# Side-chain replacements in a nanobody directed at an actinomycete monooxygenase

Target, a monooxygenase from Actinomycetes: MTDNGITLIDAWELPEDRIEESIARWRERVGLIHAAPGFRDARLHRRLFPESRFGLVNVAHWDSIEARDEALANPSFTASAATATSYATVHGGWYEVAAEFLDAGTR

Starting nanobody (VHH): QVQLQESGGGLVQAGGSLRLSCAASGSIPSNVDWTWYRQAPGKQREWVATMYSGGLTRYASSVEGRFTLSRDNAKNTVYLQMNSLKPEDTAVYYCNLDIFIAIYWGQGTQVTVSS

The predicted pose of the binder on its target:
Amino acid sequence: MTDNGITLIDAWELPEDRIEESIARWRERVGLIHAAPGFRDARLHRRLFPESRFGLVNVAHWDSIEARDEALANPSFTASAATATSYATVHGGWYEVAAEFLDAGTR
Amino acid sequence: QVQLQESGGGLVQAGGSLRLSCAASGSIPSNVDWTWYRQAPGKQREWVATMYSGGLTRYASSVEGRFTLSRDNAKNTVYLQMNSLKPEDTAVYYCNLDIFIAIYWGQGTQVTVSS
């Protein structure tokens, strides 16, 4: 459990009535890029309460930041997903694990 | 929406230098990664170098030490300084802007390195 890889976190500010559309677009993108070498997993989180600033938060894990850069070079993994995002503001970044606390058998 | 324009390509002899530019226009997101990719004839597009939003840069092993990224925030432009060019660097170079929810590509600029 010492290979932590790298984490991409992006938080989306968007109108409530665009959330379902955005989840569908996310499924399309991940449906392509998950096959790329170095992809580990991704999870999109919907806010529980409407007062939360970010309607959606994506957490994705990769072997390395380079693996994702290389994956984006291949059109098979990225299709023309450059969709209009004028309705959303995204705050994204790359993180490494600085600390963790896990029970045995963590999924 | 964002539009990208690459420039600075051309013909150069091995050992020479070129500086590529990628200028972004339109609505420019605040948290972006800038990436250069290249594609040689008959080959798949390959990653060359990325400047992350915090300024950290990373390079493919085939170009590290020869290529350098820089940016001019006032002009919304990233540069790729390519030194000690080799014939195998011949390719169309593409600029890519990743805003995490969407990815934008330029049209590419040709770099040809003759021996």

The site spanned target strands bearing Leu8, Trp12 and Val90 to Trp94, a helix bearing Ile65 to Ala73, and a loop around Thr85. The nanobody's framework and CDR2 lay mainly against the helix, while CDR1 and CDR3 reached the strands. Residues are numbered sequentially along each chain, without an antibody scheme, and belong to the nanobody unless marked as the target's.

All structures and binding effects were computed from a model of the interface, and none was measured. Each design was compared with its parent, the best sequence up to that point.

## 1. Positions 31 and 101

Serine was put in place of Asn31, which grazed target Val90 to Gly92, and threonine in place of Ile101, which packed against target Trp12, Thr85 and Val90. Carrying both, the nanobody was predicted to bind like its parent, which was retained. Ser31 hydrogen-bonded to the target Gly92 backbone, while Thr101 kept the Trp12 contact and bonded through its backbone to target Arg29. Polar gains may have offset lost packing.

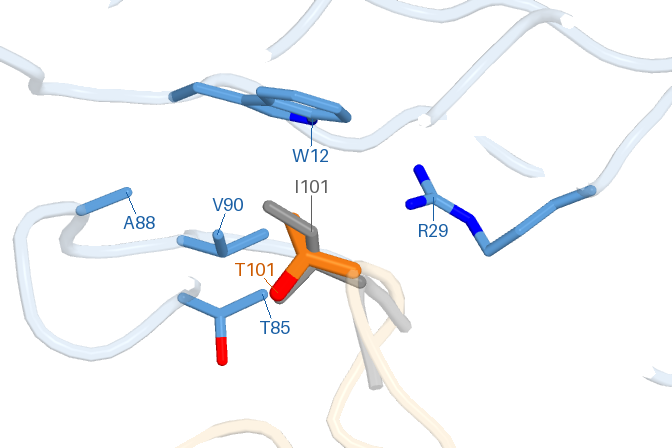
Threonine in place of Ile101 near target Trp12, Arg29 and Val90, with the old side chain gray, the new one orange and target residues blue. Only one of the repeated predictions is pictured each time, with dashes for its possible hydrogen bonds; the discussion ignores those that don't recur across predictions.

## 2. Positions 99 and 102

Tyrosine replaced Ile99 and glutamine replaced Ala102, both of which had only brushed the target around Thr85. The predicted effect on binding was neutral, and the parent stayed. Tyr99 packed against target Val90 and Gln102 against target Ala84, but Ile101 traded target Thr85 and Val90 for Ser22 and Arg25. The larger side chains seemed mainly to redistribute contacts.

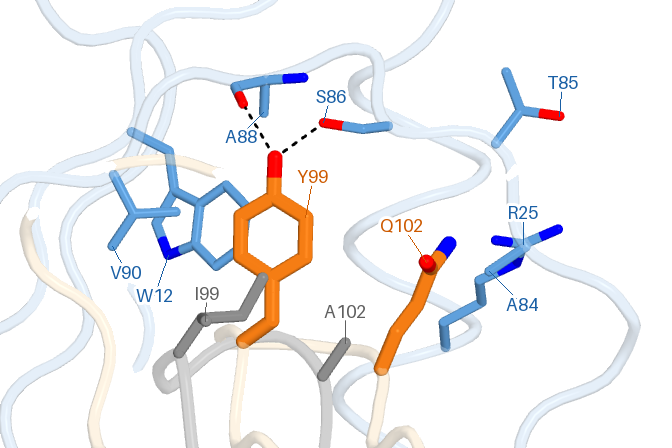
Tyr99 and Gln102 in place of isoleucine and alanine, with target Ala84, Thr85 and Val90.

## 3. Positions 31, 101 and 103

Alanine replaced the lightly contacting Asn31, and phenylalanine replaced both Ile101, beside target Trp12, and Ile103, which rested on target Leu72. With these replacements, the model indicated, binding would probably be compromised. No reliable pose emerged, so crowding by the rigid rings remained conjecture.

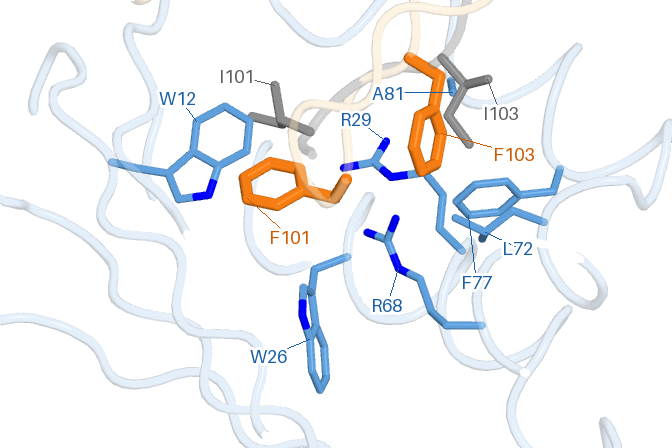
Phenylalanines in place of Ile101 and Ile103, with target Trp12, Arg29 and Leu72.

## 4. Positions 99 and 100

Leucine was put in place of Ile99, which grazed target Thr85 and Val90, and asparagine in place of Phe100, which lay against target Leu8, Asp10 and Gly92. So altered, the nanobody was predicted to bind worse than the parent. It could not be placed with confidence, leaving no contacts to explain the decline.

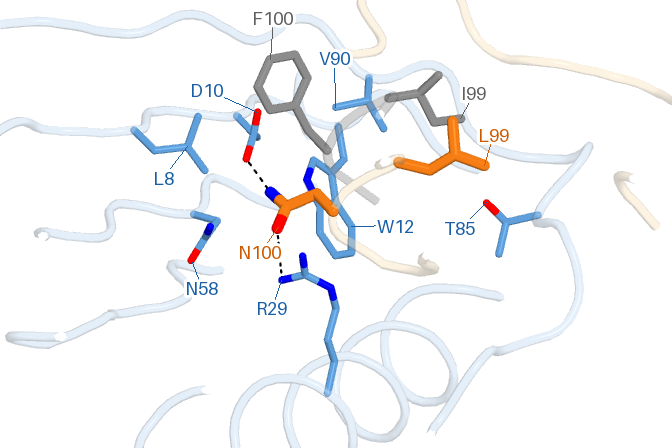
Leu99 and Asn100 in place of isoleucine and phenylalanine, with target Leu8, Asp10 and Val90.

## 5. Positions 33 and 100

Threonine replaced Asp33, a hydrogen-bond partner of target Trp94, and lysine replaced Phe100, beside target Leu8. The computed effect was unfavorable for binding. The pose was uncertain, although changing both contacts with the target strands at once may have loosened that side of the interface.

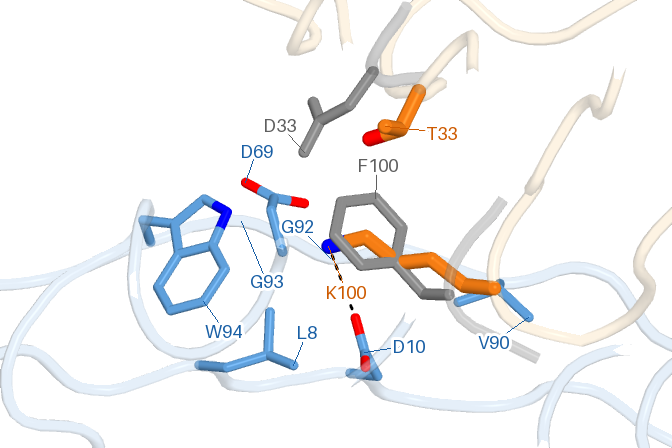
Thr33 and Lys100 in place of aspartate and phenylalanine, with target Leu8, Asp10 and Trp94.

## 6. Positions 99 and 100

Threonine replaced Ile99, near target Val90, and glycine replaced Phe100, removing the ring that touched target Leu8, Asp10 and Gly92. Were both made, binding would be expected to suffer. The model again settled on no dependable arrangement, and neither replacement could be singled out.

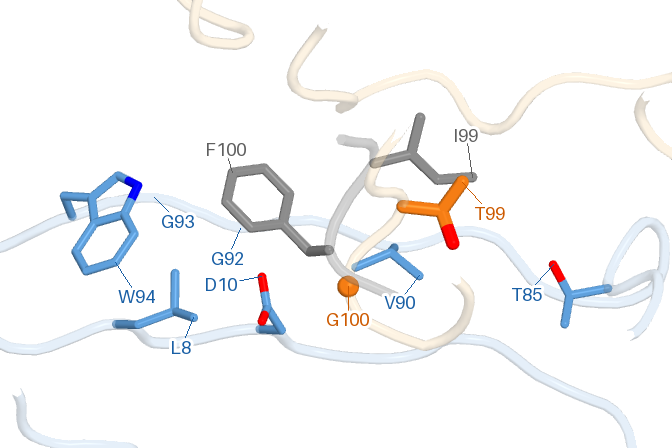
Thr99 and Gly100 in place of isoleucine and phenylalanine, with target Leu8, Val90 and Gly92.

## 7. Positions 29 and 100

Phenylalanine was put in place of Pro29, which had no steady target contact, and glycine in place of Phe100, on the target strands. Carrying this pair, the nanobody was predicted to bind far better, and it became the parent.

The Gly100 backbone hydrogen-bonded to target Arg29, Asn31 and Ser53 bonded to the target Gly92 backbone, and Asp98 packed against target Leu72. Phe29 made no steady contact either. Glycine may have let CDR3 settle closer while the loss of proline reshaped CDR1. Since design 6 also contained Gly100, glycine could not take the credit alone.

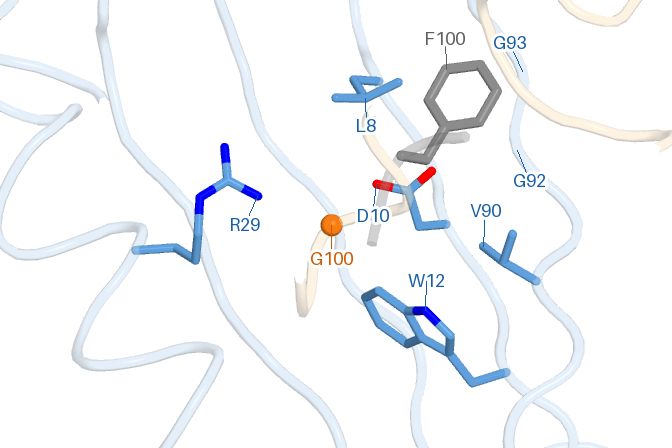
Glycine in place of Phe100, with target Leu8, Trp12, Arg29 and Gly92.

## 8. Positions 101 and 103

Leucine replaced Ile101, which now touched target Trp12, Ser22 and Thr85, and phenylalanine replaced Ile103, now against target Arg29 and Thr78. The predicted effect was strongly unfavorable. Leu101 retained target Trp12 and Ser22, and Phe103 reached target Phe77, but Tyr37 and Thr50 lost their hydrogen bonds to target Asp69. The ring may have nudged the nanobody off the helix.

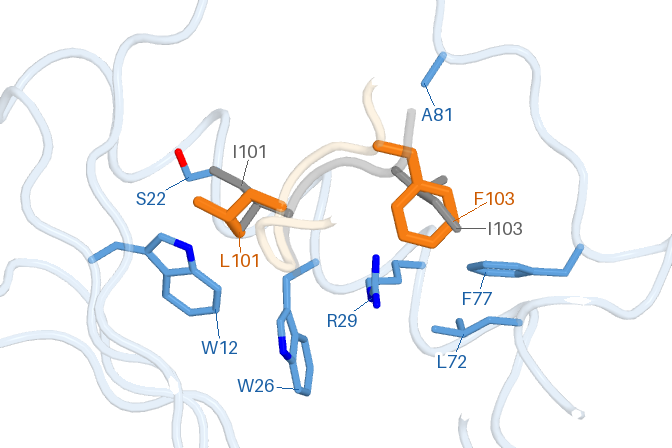
Leu101 and Phe103 in place of isoleucines, with target Trp12, Ser22, Arg29 and Phe77.

## 9. Positions 99 and 103

Threonine replaced Ile99, which packed against target Val90 and bonded through its backbone to target Trp12. Phenylalanine replaced Ile103, beside target Arg29 and Thr78. With both, modelled binding would probably be severely compromised. Thr99 kept only the backbone bond, and Phe103 added target Leu72, but distant hydrogen bonds to target Asp69, Gly92 and Trp94 disappeared. Bulk at 103 was again a plausible cause.

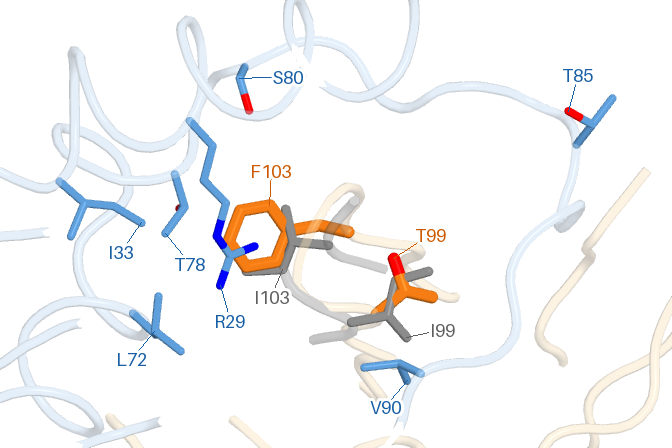
Thr99 and Phe103 in place of isoleucines, with target Arg29, Leu72, Thr78 and Val90.

## 10. Positions 98, 101 and 103

Tryptophan was put in place of Asp98, which formed salt bridges with target Arg29 and Arg68. Leucine replaced Ile101, by target Trp12, and phenylalanine replaced Ile103, by target Thr78. Bearing all three, the nanobody was predicted to bind far worse. Trp98 packed against target Leu8, and the other new residues broadened their packing, but the salt bridges and the backbone bonds from positions 99 and 100 were gone. Nonpolar contact apparently could not repay those losses.

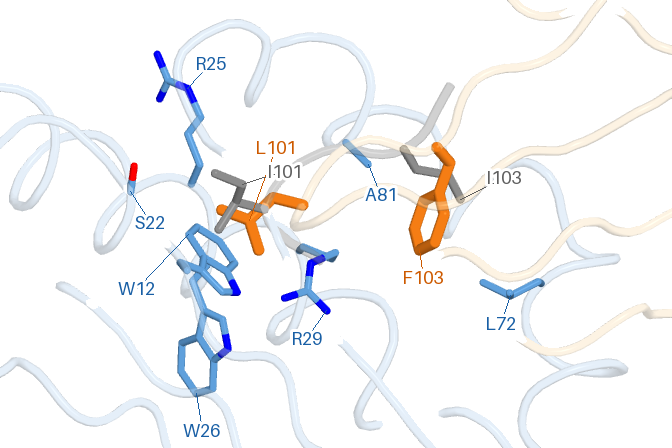
Leu101 and Phe103 in place of isoleucines, with target Trp12, Trp26 and Leu72.

## 11. Positions 33, 99 and 101

Tryptophan replaced Asp33, hydrogen-bonded to target Trp94. Threonine replaced Ile99, against target Val90, and leucine replaced Ile101, against target Trp12, Ser22 and Thr85. The computed effect was favorable for binding, and this design became the parent.

Trp33 spread across target Leu8 and Gly92 to Trp94, where the glycines plausibly left room for a flat ring. Thr99 added a hydrogen bond to target Thr85, and Leu101 kept isoleucine's partners. Gln1, Val2 and Ser27 engaged the target loop at Ala82 and Ser86, although Asn31 and Thr50 gave up hydrogen bonds. No replacement was isolated, but the result suggested that Phe103, rather than Leu101 or Thr99, had burdened designs 8 and 9.

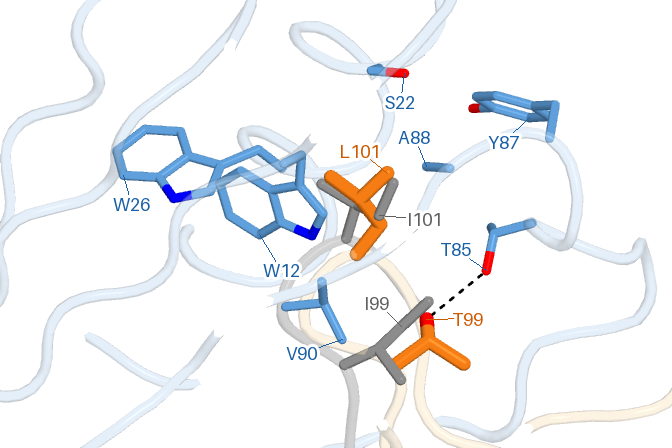
Thr99 and Leu101 in place of isoleucines, with target Trp12, Ser22 and Thr85.

## 12. Positions 98, 102 and 103

Tyrosine replaced Asp98, the partner of target Arg29 and Arg68, and histidine replaced Ala102, which grazed target Arg25. Leucine replaced Ile103, which touched target Leu72 and shared a backbone bond with target Ala81. Were these made, predicted binding would be greatly impaired. Tyr98 bonded to target Asp10 and His102 packed against target Arg25, while Leu103 kept only target Leu72. Losing the salt bridges and the N-terminal hold on the target loop probably outweighed the gains.

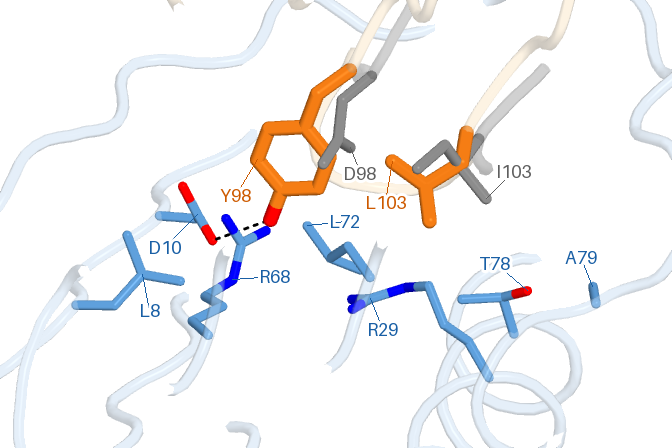
Tyr98 and Leu103 in place of aspartate and isoleucine, with target Asp10, Arg29, Arg68 and Leu72.

## 13. Positions 27 and 98

Lysine was put in place of Ser27, hydrogen-bonded to target Ser86, and isoleucine in place of the salt-bridging Asp98. With this pair, the nanobody was expected to bind far worse. No trustworthy pose was found, but isoleucine could not have balanced the charge of the target arginines.

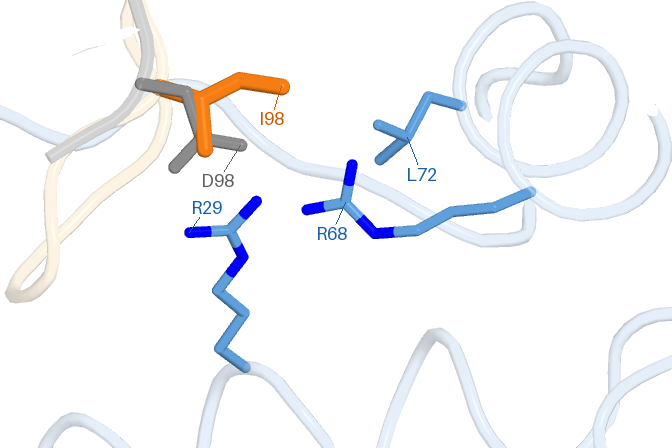
Isoleucine in place of Asp98, laid onto the parent's pose, with target Arg29, Arg68 and Leu72.

## 14. Positions 33 and 101

Glutamate replaced Trp33, which covered target Leu8 and Gly92 to Trp94, and tryptophan replaced Leu101, beside target Trp12. The predicted effect was markedly unfavorable, and the pose was unresolved. Lost ring packing at 33, crowding at 101, or both might have been responsible.

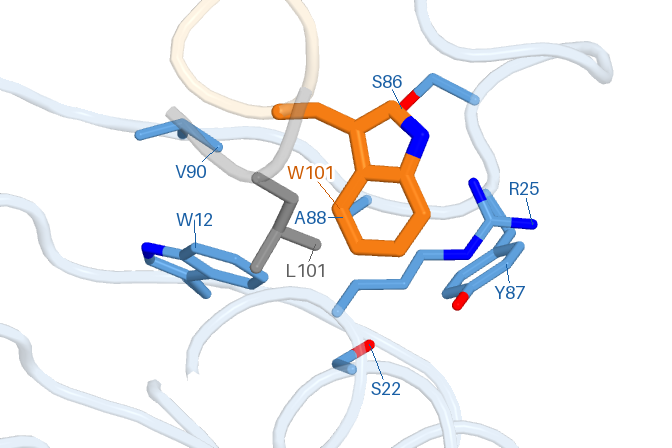
Tryptophan in place of Leu101, with target Trp12, Ser22 and Arg25.

## 15. Positions 101 and 102

Isoleucine replaced Leu101, against target Trp12, Ser22 and Thr85, and proline replaced Ala102, which touched the target only lightly. With these in place, computed binding would probably be much weaker. The nanobody shifted, bringing Ile101 against target Trp12, Arg29 and Val90 and Pro102 against target Leu72. Gln1, Val2 and Ser27 lost contacts with the target loop. Earlier parents had accommodated Ile101, so proline's constrained backbone was the likelier cause.

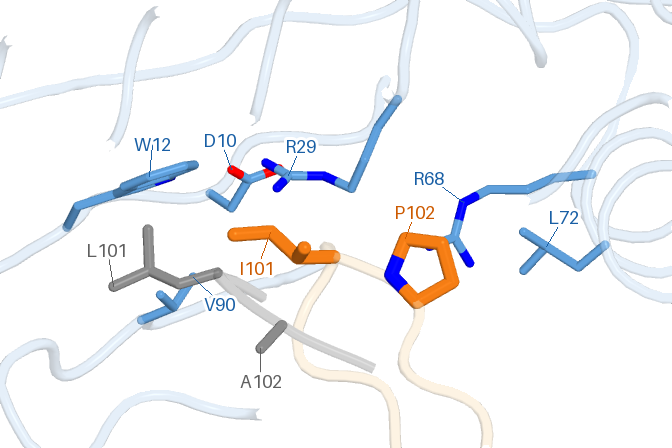
Ile101 and Pro102 in place of leucine and alanine, with the parent laid onto the new pose near target Trp12, Arg29 and Leu72.

## 16. Positions 27, 52 and 104

Alanine was put in place of Ser27, bonded to target Ser86, and histidine in place of Tyr52, against target Trp94. Isoleucine replaced Tyr104, which packed on the target loop and hydrogen-bonded to its backbone at Thr83 and Thr85. Carrying these, the nanobody was predicted to bind far worse. His52 still touched target Trp94 and Ile104 met target Ala81 and Ala84, but the hydrogen bonds from 27 and 104 vanished, as did the N-terminal contacts with target Ala82. The loop probably needed those hydroxyl partners.

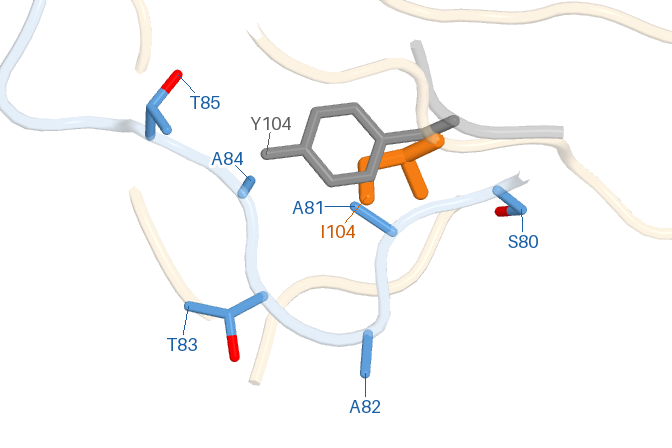
Isoleucine in place of Tyr104, with target Ala81, Thr83, Ala84 and Thr85.

## 17. Positions 98 and 101

Glutamine replaced Asp98, between target Arg29 and Arg68, and tryptophan replaced Leu101, beside target Trp12. The modelled effect was strongly unfavorable, with no confident placement. Glutamine lacks aspartate's charge, but Trp101 had also appeared in design 14, so either could have contributed.

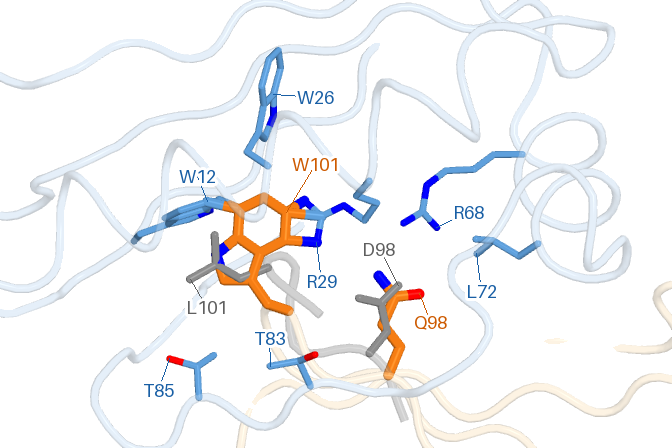
Gln98 and Trp101 in place of aspartate and leucine, with target Trp12, Arg29 and Arg68.

## 18. Positions 29, 101 and 102

Proline replaced both Phe29, which lacked steady contacts, and Ala102, which grazed the target. Isoleucine replaced Leu101, against target Trp12, Ser22 and Thr85. Were all three made, binding would be expected to fall sharply. The pose moved, Ile101 kept only target Trp12, and Pro102 skimmed target Thr83 and Ala84. Pro29 made no steady contact, and the N terminus left the target loop. The resemblance to design 15 again implicated Pro102.

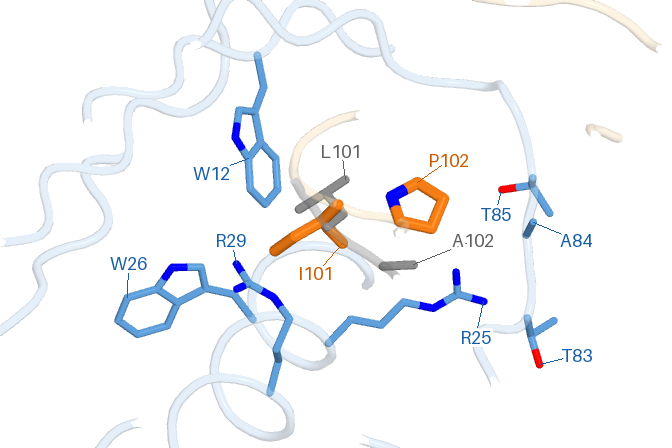
Ile101 and Pro102 in place of leucine and alanine, with target Trp12, Thr83 and Ala84.

## The resulting nanobody

Design 11 was the best overall: QVQLQESGGGLVQAGGSLRLSCAASGSIFSNVWWTWYRQAPGKQREWVATMYSGGLTRYASSVEGRFTLSRDNAKNTVYLQMNSLKPEDTAVYYCNLDTGLAIYWGQGTQVTVSS

It carried Phe29 and Gly100 from design 7, together with Trp33, Thr99 and Leu101. Its interface was modelled with confidence, and its predicted binding was far better than that of the starting nanobody.

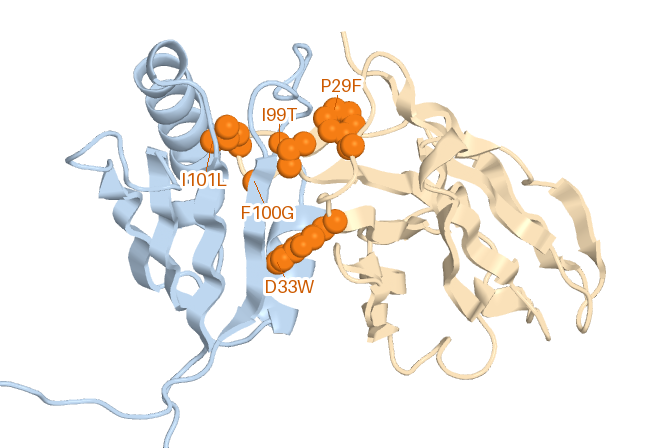
The final complex, with the target pale blue, the nanobody pale orange and side chains that differ from the start as orange spheres.

## What the predictions favored

Replacements were always made in groups, so these preferences are inferences. The predictions favored a negative charge at 98, facing target Arg29 and Arg68, and a flat aromatic ring at 33, over the target strand from Gly92 to Trp94. In CDR3 they favored compact residues: threonine at 99 to bond with target Thr85, glycine at 100 in the company of Phe29, and medium aliphatic side chains at 101 and 103, against target Trp12 and Leu72 respectively.

The target loop from Ala81 to Ser86 was best served by hydrogen-bond partners, namely the Ser27 and Tyr104 hydroxyls and the Val2 and Ile103 backbones. Tyr37, Trp47 and Arg58, never varied, held the target helix around Asp69.

The predictions argued against removing the charge at 98, placing aromatic rings at 101 or 103, putting proline at 102, or stripping the hydroxyls from 27 and 104 together. Added packing was generally a poor trade when it cost salt bridges or backbone hydrogen bonds without supplying new ones.